The target was a bacterial arsenate reductase.

Target sequence: MRRFHILFLCTHNSSRSILAEAIASTHPSQMFIAHSAGSSPGMAVNPFAAELAMEMGYPASKLRSKSWDEFEKTDSPKMDFIITVCDSAAGEICPVWPGNPITAHWGFPDPSQVTGSDEIKRQAFREVMMGIRLRMDLLASLPLGKLDSMSMQQELKKLAQPSI

Starting binder sequence: MRRRFRRRREGYSEGDIFELRRQMERLWRRYKRASPGDKRAILRVLLFLYSEMRFFLREARRRRRR

The two are predicted to dock like this:
């Protein structure tokens, strides 16, 4: 069975891209080898993102913020998909990625900016998690190994559209 | 312009068609319980899978006529 490498990018790689990595890595389809990175990685993964990732069964040892420089190297795995999950990462000048991956932008609100009780914050992270999960479920339903790159690009972009 | 630019020449196998149908059935079940916004996202994918299924069925008919 072919598995697809997917890299999720966000500026700090502490919240949304961490959730996306965990969701894709634990997806029931087993279609993905997922990674995440940032242009300016933070010092630590957000504790609410980590909590949700571990509830999904993603190992705590794999939760770290990392620079996207790790994925530019000639000996790094080549990505099939690269997806930005926050608007600030979409506007950044990014490297030329090896392997000509298919790219898209799936913007989500920043749950780390939500103020209030821990319960309010958890709910904000859960809502972002559910939005990412829907998009991953839909991506996994596509015949990815049978589509050409233009069709895959178009379908990946359509998954970004808001639910309105 | 040649349409193979959008599809692989080998096309879909019998197993691929079974999998497409399985995914469409799964997504229809999810559609029934989804919020209005999620319904629209699911429907876009269902329509795409339906068009892939129709394309395959036309290709299968053409092959049998050879």
């Amino acid at each position: 069975m072919r598995r697809f490498h997917i890299l999720f990018l966000c500026t700090h790689n502490s919240s949304r891209s961490i959730l996306a990595e965990a969701i894709a890595s634990t997806h029931p389809s087993q279609m993905f080898i997922a990674h995440s990175a940032g242009s300016s990685p933070g010092m630590a993964v957000n504790p609410f993102a980590a909590e949700l990732a571990m509830e999904m069964g993603y190992p705590a040892s794999k939760l770290r913020s990392k620079s996207w420089d790790e994925f530019e190297k000639t000996d790094s795995p080549k990505m099939d998909f690269i997806i930005t999950v926050c608007d600030s990462a979409a506007g950044e000048i990014c490297p030329v990625w090896p392997g000509n991956p298919i790219t898209a932008h799936w913007g989500f609100p920043d749950p780390s900016q939500v103020t209030g009780s821990d319960e309010i914050k958890r709910q904000a992270f859960r809502e972002v998690m559910m939005g990412i999960r829907l998009r991953m479920d839909l991506l996994a339903s596509l015949p990815l190994g049978k589509l050409d790159s233009m069709s895959m690009q178009q379908e990946l972009k359509k998954l970004a559209q808001p639910s309105i | 312009m040649r349409r193979r630019f959008r599809r692989r020449r080998e096309g879909y196998s019998e197993g691929d068609i079974f999998e497409l149908r399985r995914q469409m059935e799964r997504l229809w079940r999810r559609y029934k319980r989804a919020s209005p916004g999620d319904k629209r996202a699911i429907l876009r994918v269902l329509l795409f899978l339906y068009s892939e299924m129709r394309f395959f069925l036309r290709e299968a008919r053409r092959r049998r006529r050879r």

All structures and outcomes described here were computed, and none reflects a measured affinity.

## Mutant 1: D16V+R40L+L49I

In the starting design, which served as the first reference, Asp16 on helix 1 formed a salt bridge with target Lys146. On helix 2, Arg40 grazed target Ser163 and Leu49 rested against target Leu142. The triple substitution was predicted to weaken binding greatly and was discarded. The mutant could not be placed reliably on the target. Loss of the salt bridge was a plausible cause, but the three effects could not be separated.

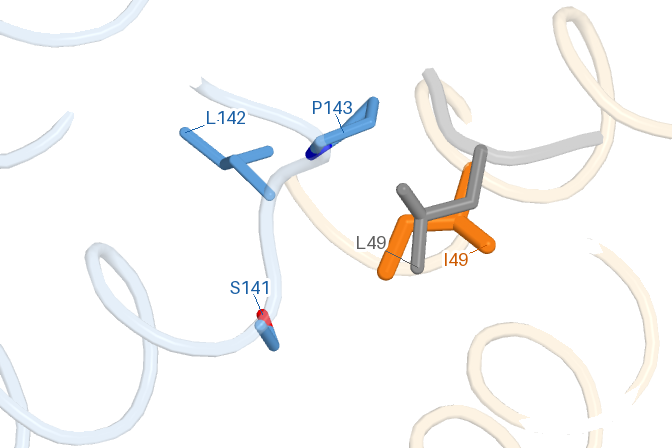
L49I beside target Ser141, Leu142 and Pro143, with the old side chain in gray, the new one in orange and target residues in blue. Here and below, any dashes link polar atoms that lie close in one sampled model; the text counts only contacts that most of the models share.

## Mutant 2: D38W

Binder Asp38, on helix 2, lay against target Leu134. Tryptophan here was predicted to weaken binding, so aspartate stayed. Trp38 contacted target Gly131, Leu134 and Arg135, and the backbone of binder Gly11 gained a hydrogen bond to target Lys146. These added contacts did not explain the decline.

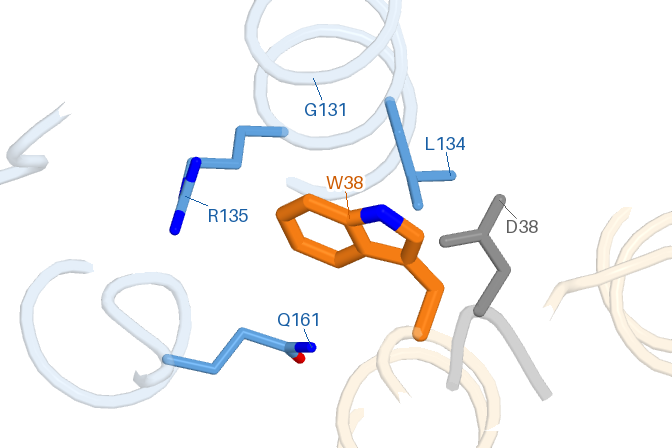
D38W with target Gly131, Leu134, Arg135 and Gln161.

## Mutant 3: R8L

Arg8, in the binder's N-terminal loop, had no consistent partner on the target. Predicted binding was essentially unchanged with leucine, and the reference was retained. Leu8 only brushed target Lys146, probably burying too little surface to matter.

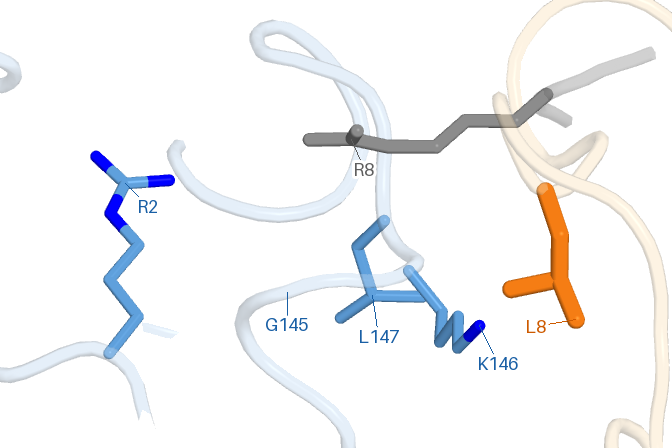
R8L with target Arg2, Gly145, Lys146 and Leu147.

## Mutant 4: L27K

Leu27, on binder helix 1, packed against target Leu138 and Ser141. Lysine was predicted to weaken binding severely and was not kept. The binder adopted a different pose, in which Lys27 made no lasting contact with the target. The likely reason was the cost of burying a charge against a hydrophobic surface.

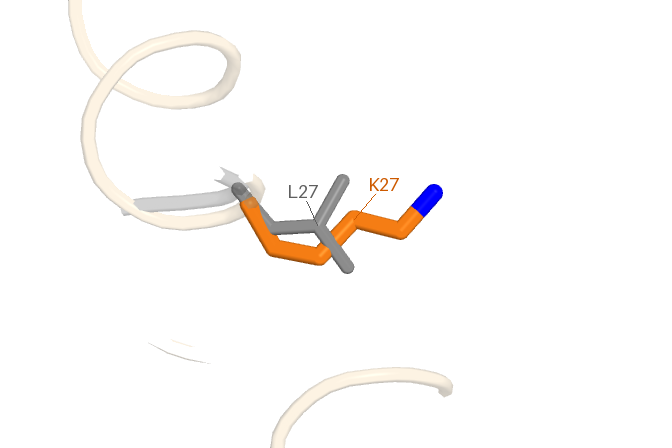
L27K, with the old binder superposed on the new pose and no target residue near enough to draw.

## Mutant 5: D16Q

This substitution changed only binder Asp16, the salt-bridge partner of target Lys146. A large weakening of binding was predicted, and the reference stood. Gln16 scarcely reached the lysine, although the backbone of binder Gly11 gained a hydrogen bond to it. Since glutamine is polar but neutral, the result suggested that the negative charge mattered, with side-chain length perhaps contributing.

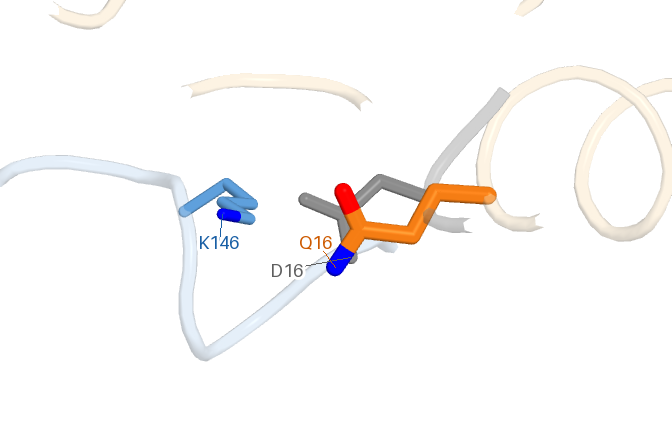
D16Q with target Lys146.

## Mutant 6: R7M+D16N+A41W

In the reference, loop residue Arg7 had no regular target contact, Asp16 paired with target Lys146, and Ala41 on helix 2 lightly touched target Leu134 and Leu138. Together the substitutions were predicted to weaken binding sharply, and none was carried forward. No dependable pose emerged. Asparagine removed the charge at position 16, as glutamine had, but the bulky Trp41 may also have crowded the interface.

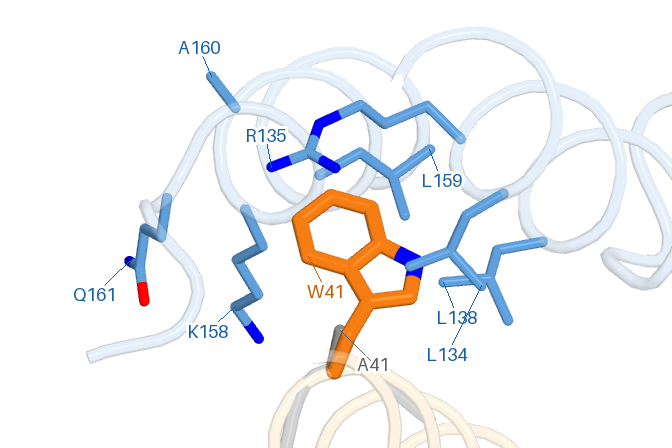
A41W, with the mutant superposed on the earlier design's pose, among target Leu134, Arg135, Leu138, Lys158, Leu159 and Gln161.

## Mutant 7: F48S

Phe48, on binder helix 2, sat against target Leu142, Leu147 and Glu155. With serine, binding was predicted to weaken greatly, so phenylalanine remained. The pose shifted, Ser48 formed hydrogen bonds to target Glu155 and Lys158, and the binder's Gly11 backbone bonded to target Lys146. These polar contacts apparently could not replace an aromatic ring packed against the leucines.

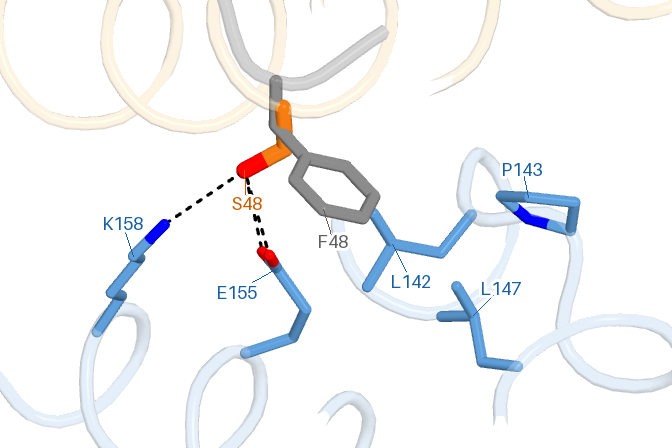
F48S with target Leu142, Pro143, Leu147, Glu155 and Lys158.

## Mutant 8: R7Y+D16Q+E52W

Binder Arg7 lacked a stable partner, Asp16 formed the salt bridge to target Lys146, and Glu52 on helix 2 just reached target Leu147. The combination was predicted to weaken binding severely and was dropped. Its placement on the target was too uncertain to assign contacts. D16Q alone had already produced a large loss, so little could be inferred about the two aromatic substitutions.

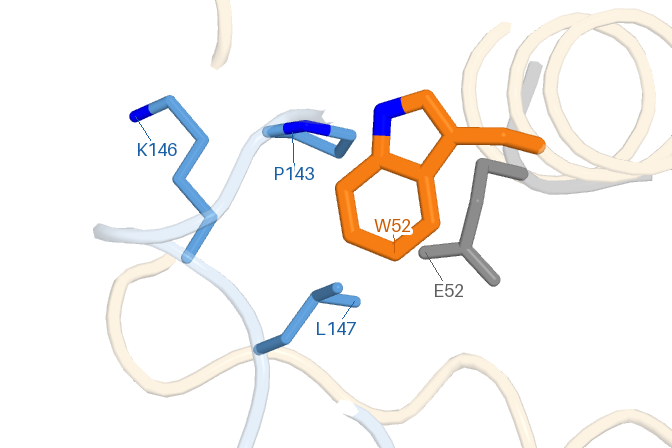
E52W with target Pro143, Lys146 and Leu147.

## Mutant 9: R8Y

Tyrosine replaced binder Arg8, which made no persistent target contact. This was predicted to leave binding about the same, and it was not adopted. Tyr8 did pack against target Lys146 and Leu147. As with leucine, however, contact from this loop position brought no evident benefit, perhaps because ordering a flexible segment carries a cost.

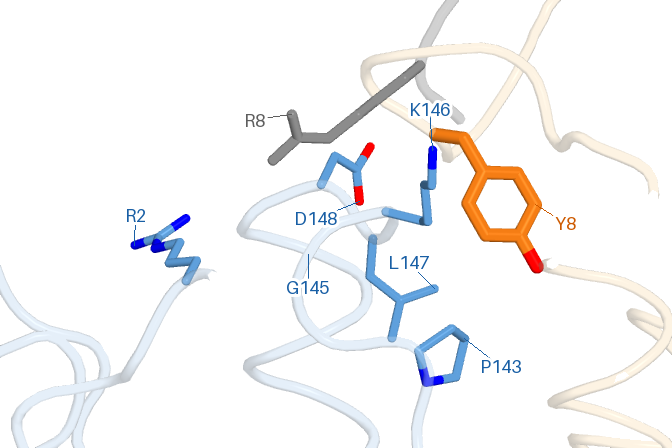
R8Y with target Arg2, Pro143, Gly145, Lys146, Leu147 and Asp148.

## Mutant 10: F48K

Lysine was introduced in place of binder Phe48, whose ring contacted target Leu142, Leu147 and Glu155. The change was predicted to weaken binding, leaving the reference in place. The binder moved to another pose, with no sustained contact from Lys48. Although lysine could in principle pair with target Glu155, this result and F48S both suggested a need for hydrophobic packing.

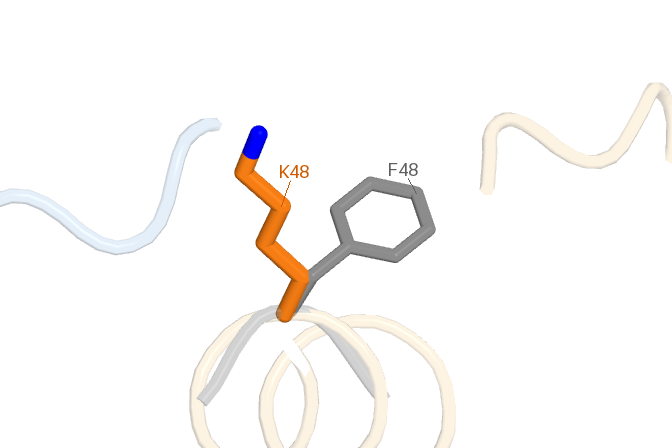
F48K, with the old binder overlaid on the new pose and no target residue within drawing range.

## Mutant 11: A41L

The small side chain of binder Ala41, on helix 2, made only glancing contact with target Leu134 and Leu138. Leucine was predicted to strengthen binding, and this mutant became the reference. Leu41 packed against target Leu134 and Leu159. The longer aliphatic side chain probably filled hydrophobic space that alanine had left open.

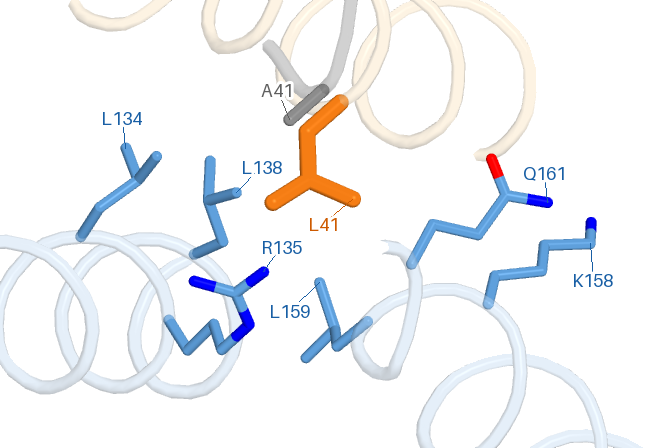
A41L with target Leu134, Arg135, Leu138, Lys158, Leu159 and Gln161.

## Mutant 12: G11P+Q23N+R44H

In the A41L reference, the backbone of loop residue Gly11 hydrogen-bonded to target Lys146. Gln23 on helix 1 lay against target Ser141, and Arg44 on helix 2 hydrogen-bonded to target Gln161. Binding was predicted to strengthen, and all three substitutions joined A41L in a new reference.

Pro11 preserved the backbone bond, Asn23 kept the packing and added a hydrogen bond to the backbone of target Ser141, and His44 retained only marginal contact with target Gln161. Proline may have stiffened the loop, and the shorter amide may have been better placed for bonding, but no substitution was tested alone.

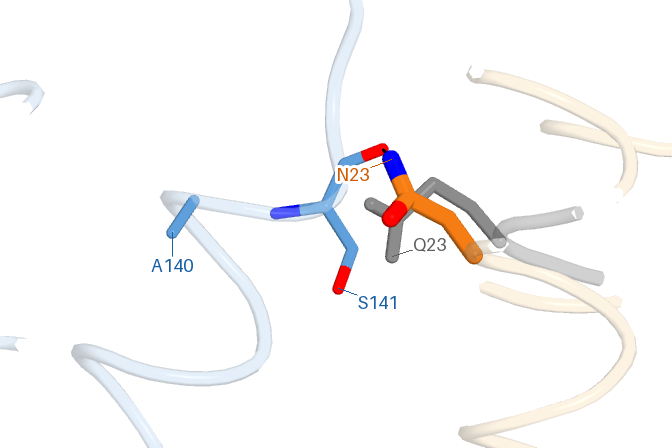
Q23N with target Ala140 and Ser141.

## Mutant 13: R9K

Arg9, in the binder loop, skimmed target Lys146 and Leu147. No appreciable change in binding was predicted for lysine, and arginine was retained. Lys9 packed against target Lys146, Leu147 and Asp148 and formed a main-chain hydrogen bond with Lys146. The backbones of binder Arg7 and target Asp148 also paired, and binder Phe48 reached target Pro143. Lys9 lay near the like charge of target Arg2, which may have offset these gains.

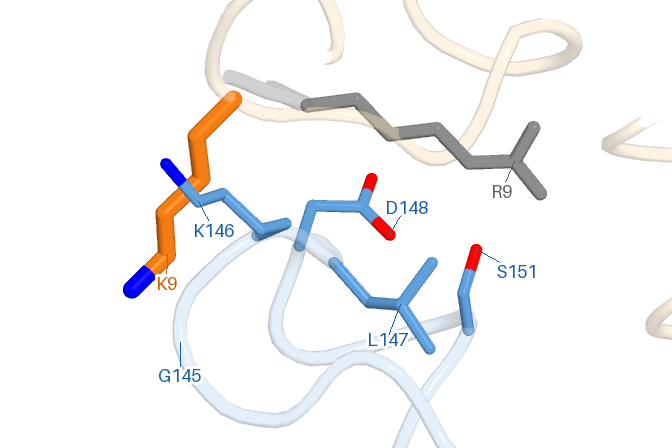
R9K with target Gly145, Lys146, Leu147, Asp148 and Ser151.

## Mutant 14: R30K+L41D+E52S

Arg30, on binder helix 1, contacted target Leu134 and formed a salt bridge with target Asp137. In this reference, Leu41 rested on target Leu159 and Gln161, while Glu52 grazed target Leu147. The set was predicted to weaken binding greatly and was rejected.

In a different pose, Lys30 and Asp41 only brushed target Pro143 and Met1, respectively, and Ser52 hydrogen-bonded to target Arg133 and Asp137. A carboxylate at the hydrophobic site of Leu41 was a likely liability, although the other substitutions may have contributed.

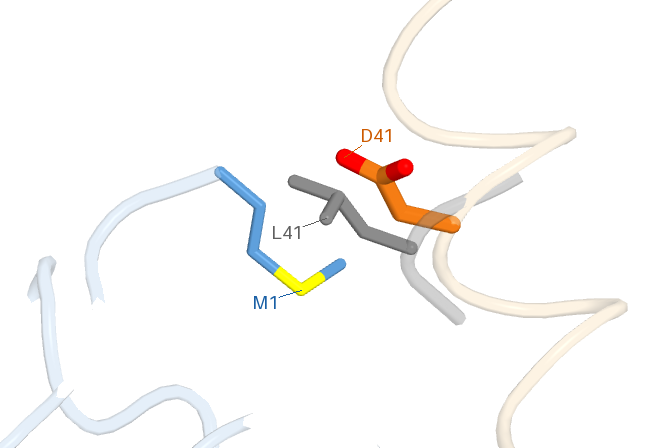
L41D near target Met1, with the old binder superposed on the new pose.

## Mutant 15: P11Q+L41Q+H44P

The backbone of binder Pro11 bonded to target Lys146, Leu41 contacted target Leu159 and Gln161, and His44 lightly touched that same glutamine. A severe weakening of binding was predicted, so the reference was unchanged.

The pose shifted, and Gln41 lay against target Leu134 while hydrogen-bonding to the backbone of target Gln161. Gln11 and Pro44 scarcely reached target Lys146 and Lys158, respectively. Distortion of helix 2 by proline, greater polarity at position 41 and loss of the loop's hydrogen bond were all possible causes.

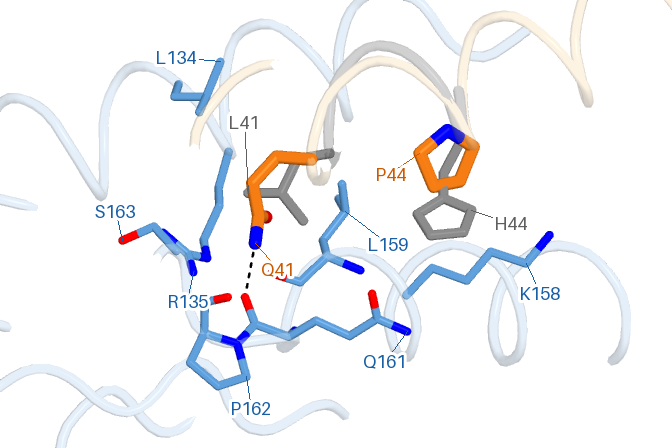
L41Q+H44P with target Leu134, Arg135, Lys158, Leu159, Gln161, Pro162 and Ser163.

## Mutant 16: R9H+E10Q+L41K

Binder loop residues Arg9 and Glu10 both grazed target Lys146, with Arg9 also just reaching target Leu147. Leu41 packed against target Leu159 and Gln161. These substitutions were predicted to weaken binding sharply and were not retained. The binder shifted, and none of the new residues held a consistent target contact. The result fitted a preference for a nonpolar residue at position 41, without isolating it.

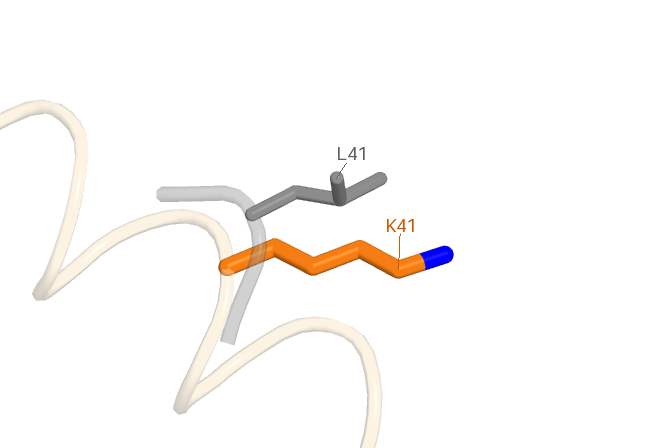
L41K, with the old binder overlaid on the new pose and no target residue close enough to show.

## Mutant 17: R7G

Arg7, in the binder loop, made slight contact with target Asp148. Glycine was predicted neither to strengthen nor to weaken binding noticeably, and the reference was kept. Gly7 had no regular target contact, suggesting that the arginine side chain had contributed little.

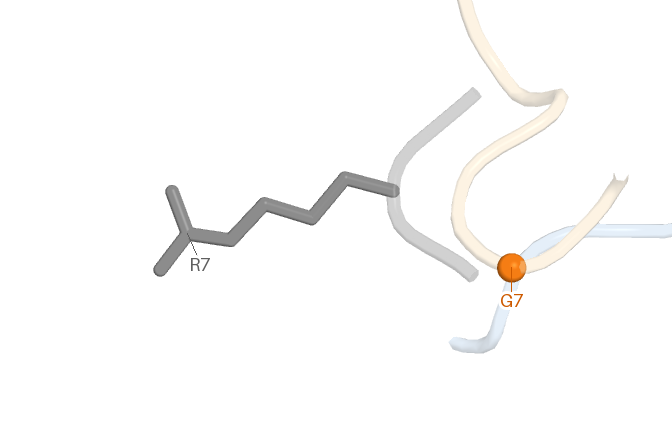
R7G, with the old binder superposed on the new pose and no target residue near enough to appear.

## Mutant 18: R6Q

The adjacent binder residue, Arg6, brushed target Asp148 and Ser149. Predicted binding stayed much the same with glutamine, which was not carried forward. Gln6 did not engage the target consistently, so this position also appeared peripheral.

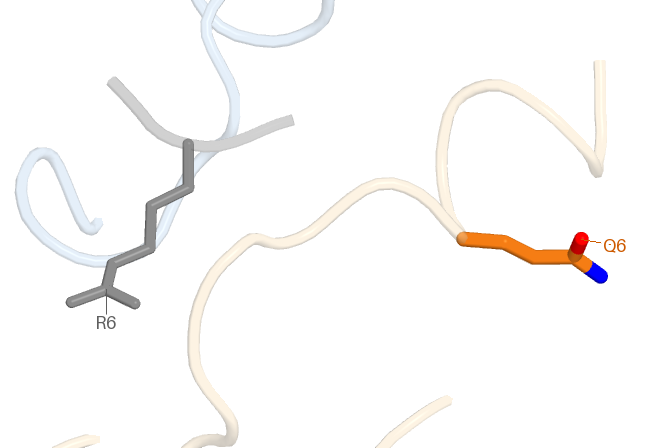
R6Q, with the old binder overlaid on the new pose and no target residue within drawing range.

## Mutant 19: R3N+F5G+F48W

In the binder loop, Arg3 had no stable partner and Phe5 lay against target Ser149. Phe48 on helix 2 contacted target Leu142, Leu147 and Glu155. The three substitutions were predicted to weaken binding and were discarded.

Neither Asn3 nor Gly5 maintained contact with the target. Trp48 kept the partners of phenylalanine, reached target Pro143 and hydrogen-bonded to target Glu155. Loss of the Phe5 contact or a poorer fit of the larger ring could have outweighed these additions, but the cause was not resolved.

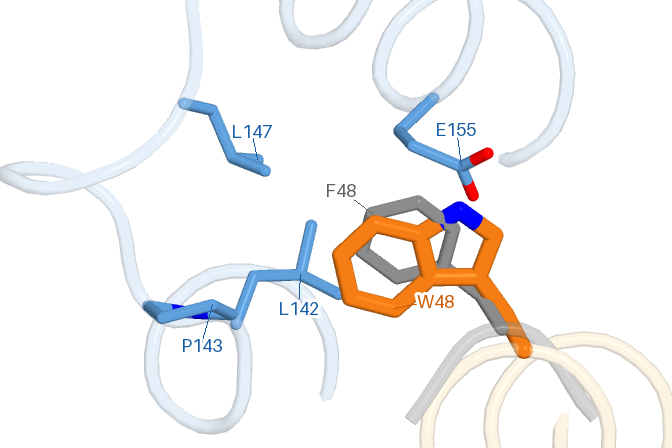
F48W with target Leu142, Pro143, Leu147 and Glu155.

## Final design and target preferences

Mutant 12 was the best design overall. Its substitutions, G11P+Q23N+A41L+R44H, were together predicted to strengthen binding relative to the start, and its interface was modelled with confidence.

Final binder sequence: MRRRFRRRREPYSEGDIFELRRNMERLWRRYKRASPGDKRLILHVLLFLYSEMRFFLREARRRRRR

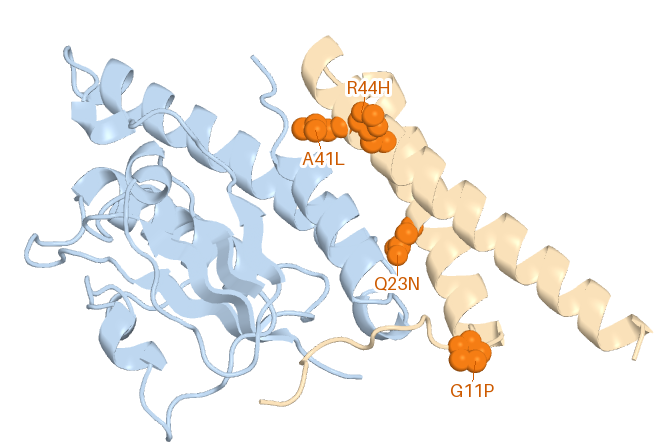
The final complex, with the target in pale blue, the binder in pale orange and side chains that differ from the start as orange spheres.

The predictions favored a hydrophobic binder face over target Leu134, Leu138, Leu142, Pro143, Leu147 and Leu159. Single substitutions supported leucine at binder positions 27 and 41 and phenylalanine at position 48. Binder Leu20, Ile42, Val45 and Leu49 completed this face in the model but were not varied individually.

At the polar rim, the predictions favored aspartate at binder position 16, opposite target Lys146. The final model also paired binder Arg30 with target Asp137, Asn23 and Arg26 with target Ser141, and Arg40 with target Gln161, although the separate value of these bonds was untested. Binder Pro11, Asn23 and His44 were supported only as a group.

The predictions disfavored neutralizing binder Asp16, placing lysine at position 27, placing serine or lysine at position 48, and introducing tryptophan at position 38. Polar or charged residues at position 41 also fared poorly, though always alongside other substitutions. Single changes at loop positions 6 to 9 made little difference, and added contacts alone were an unreliable guide to predicted binding.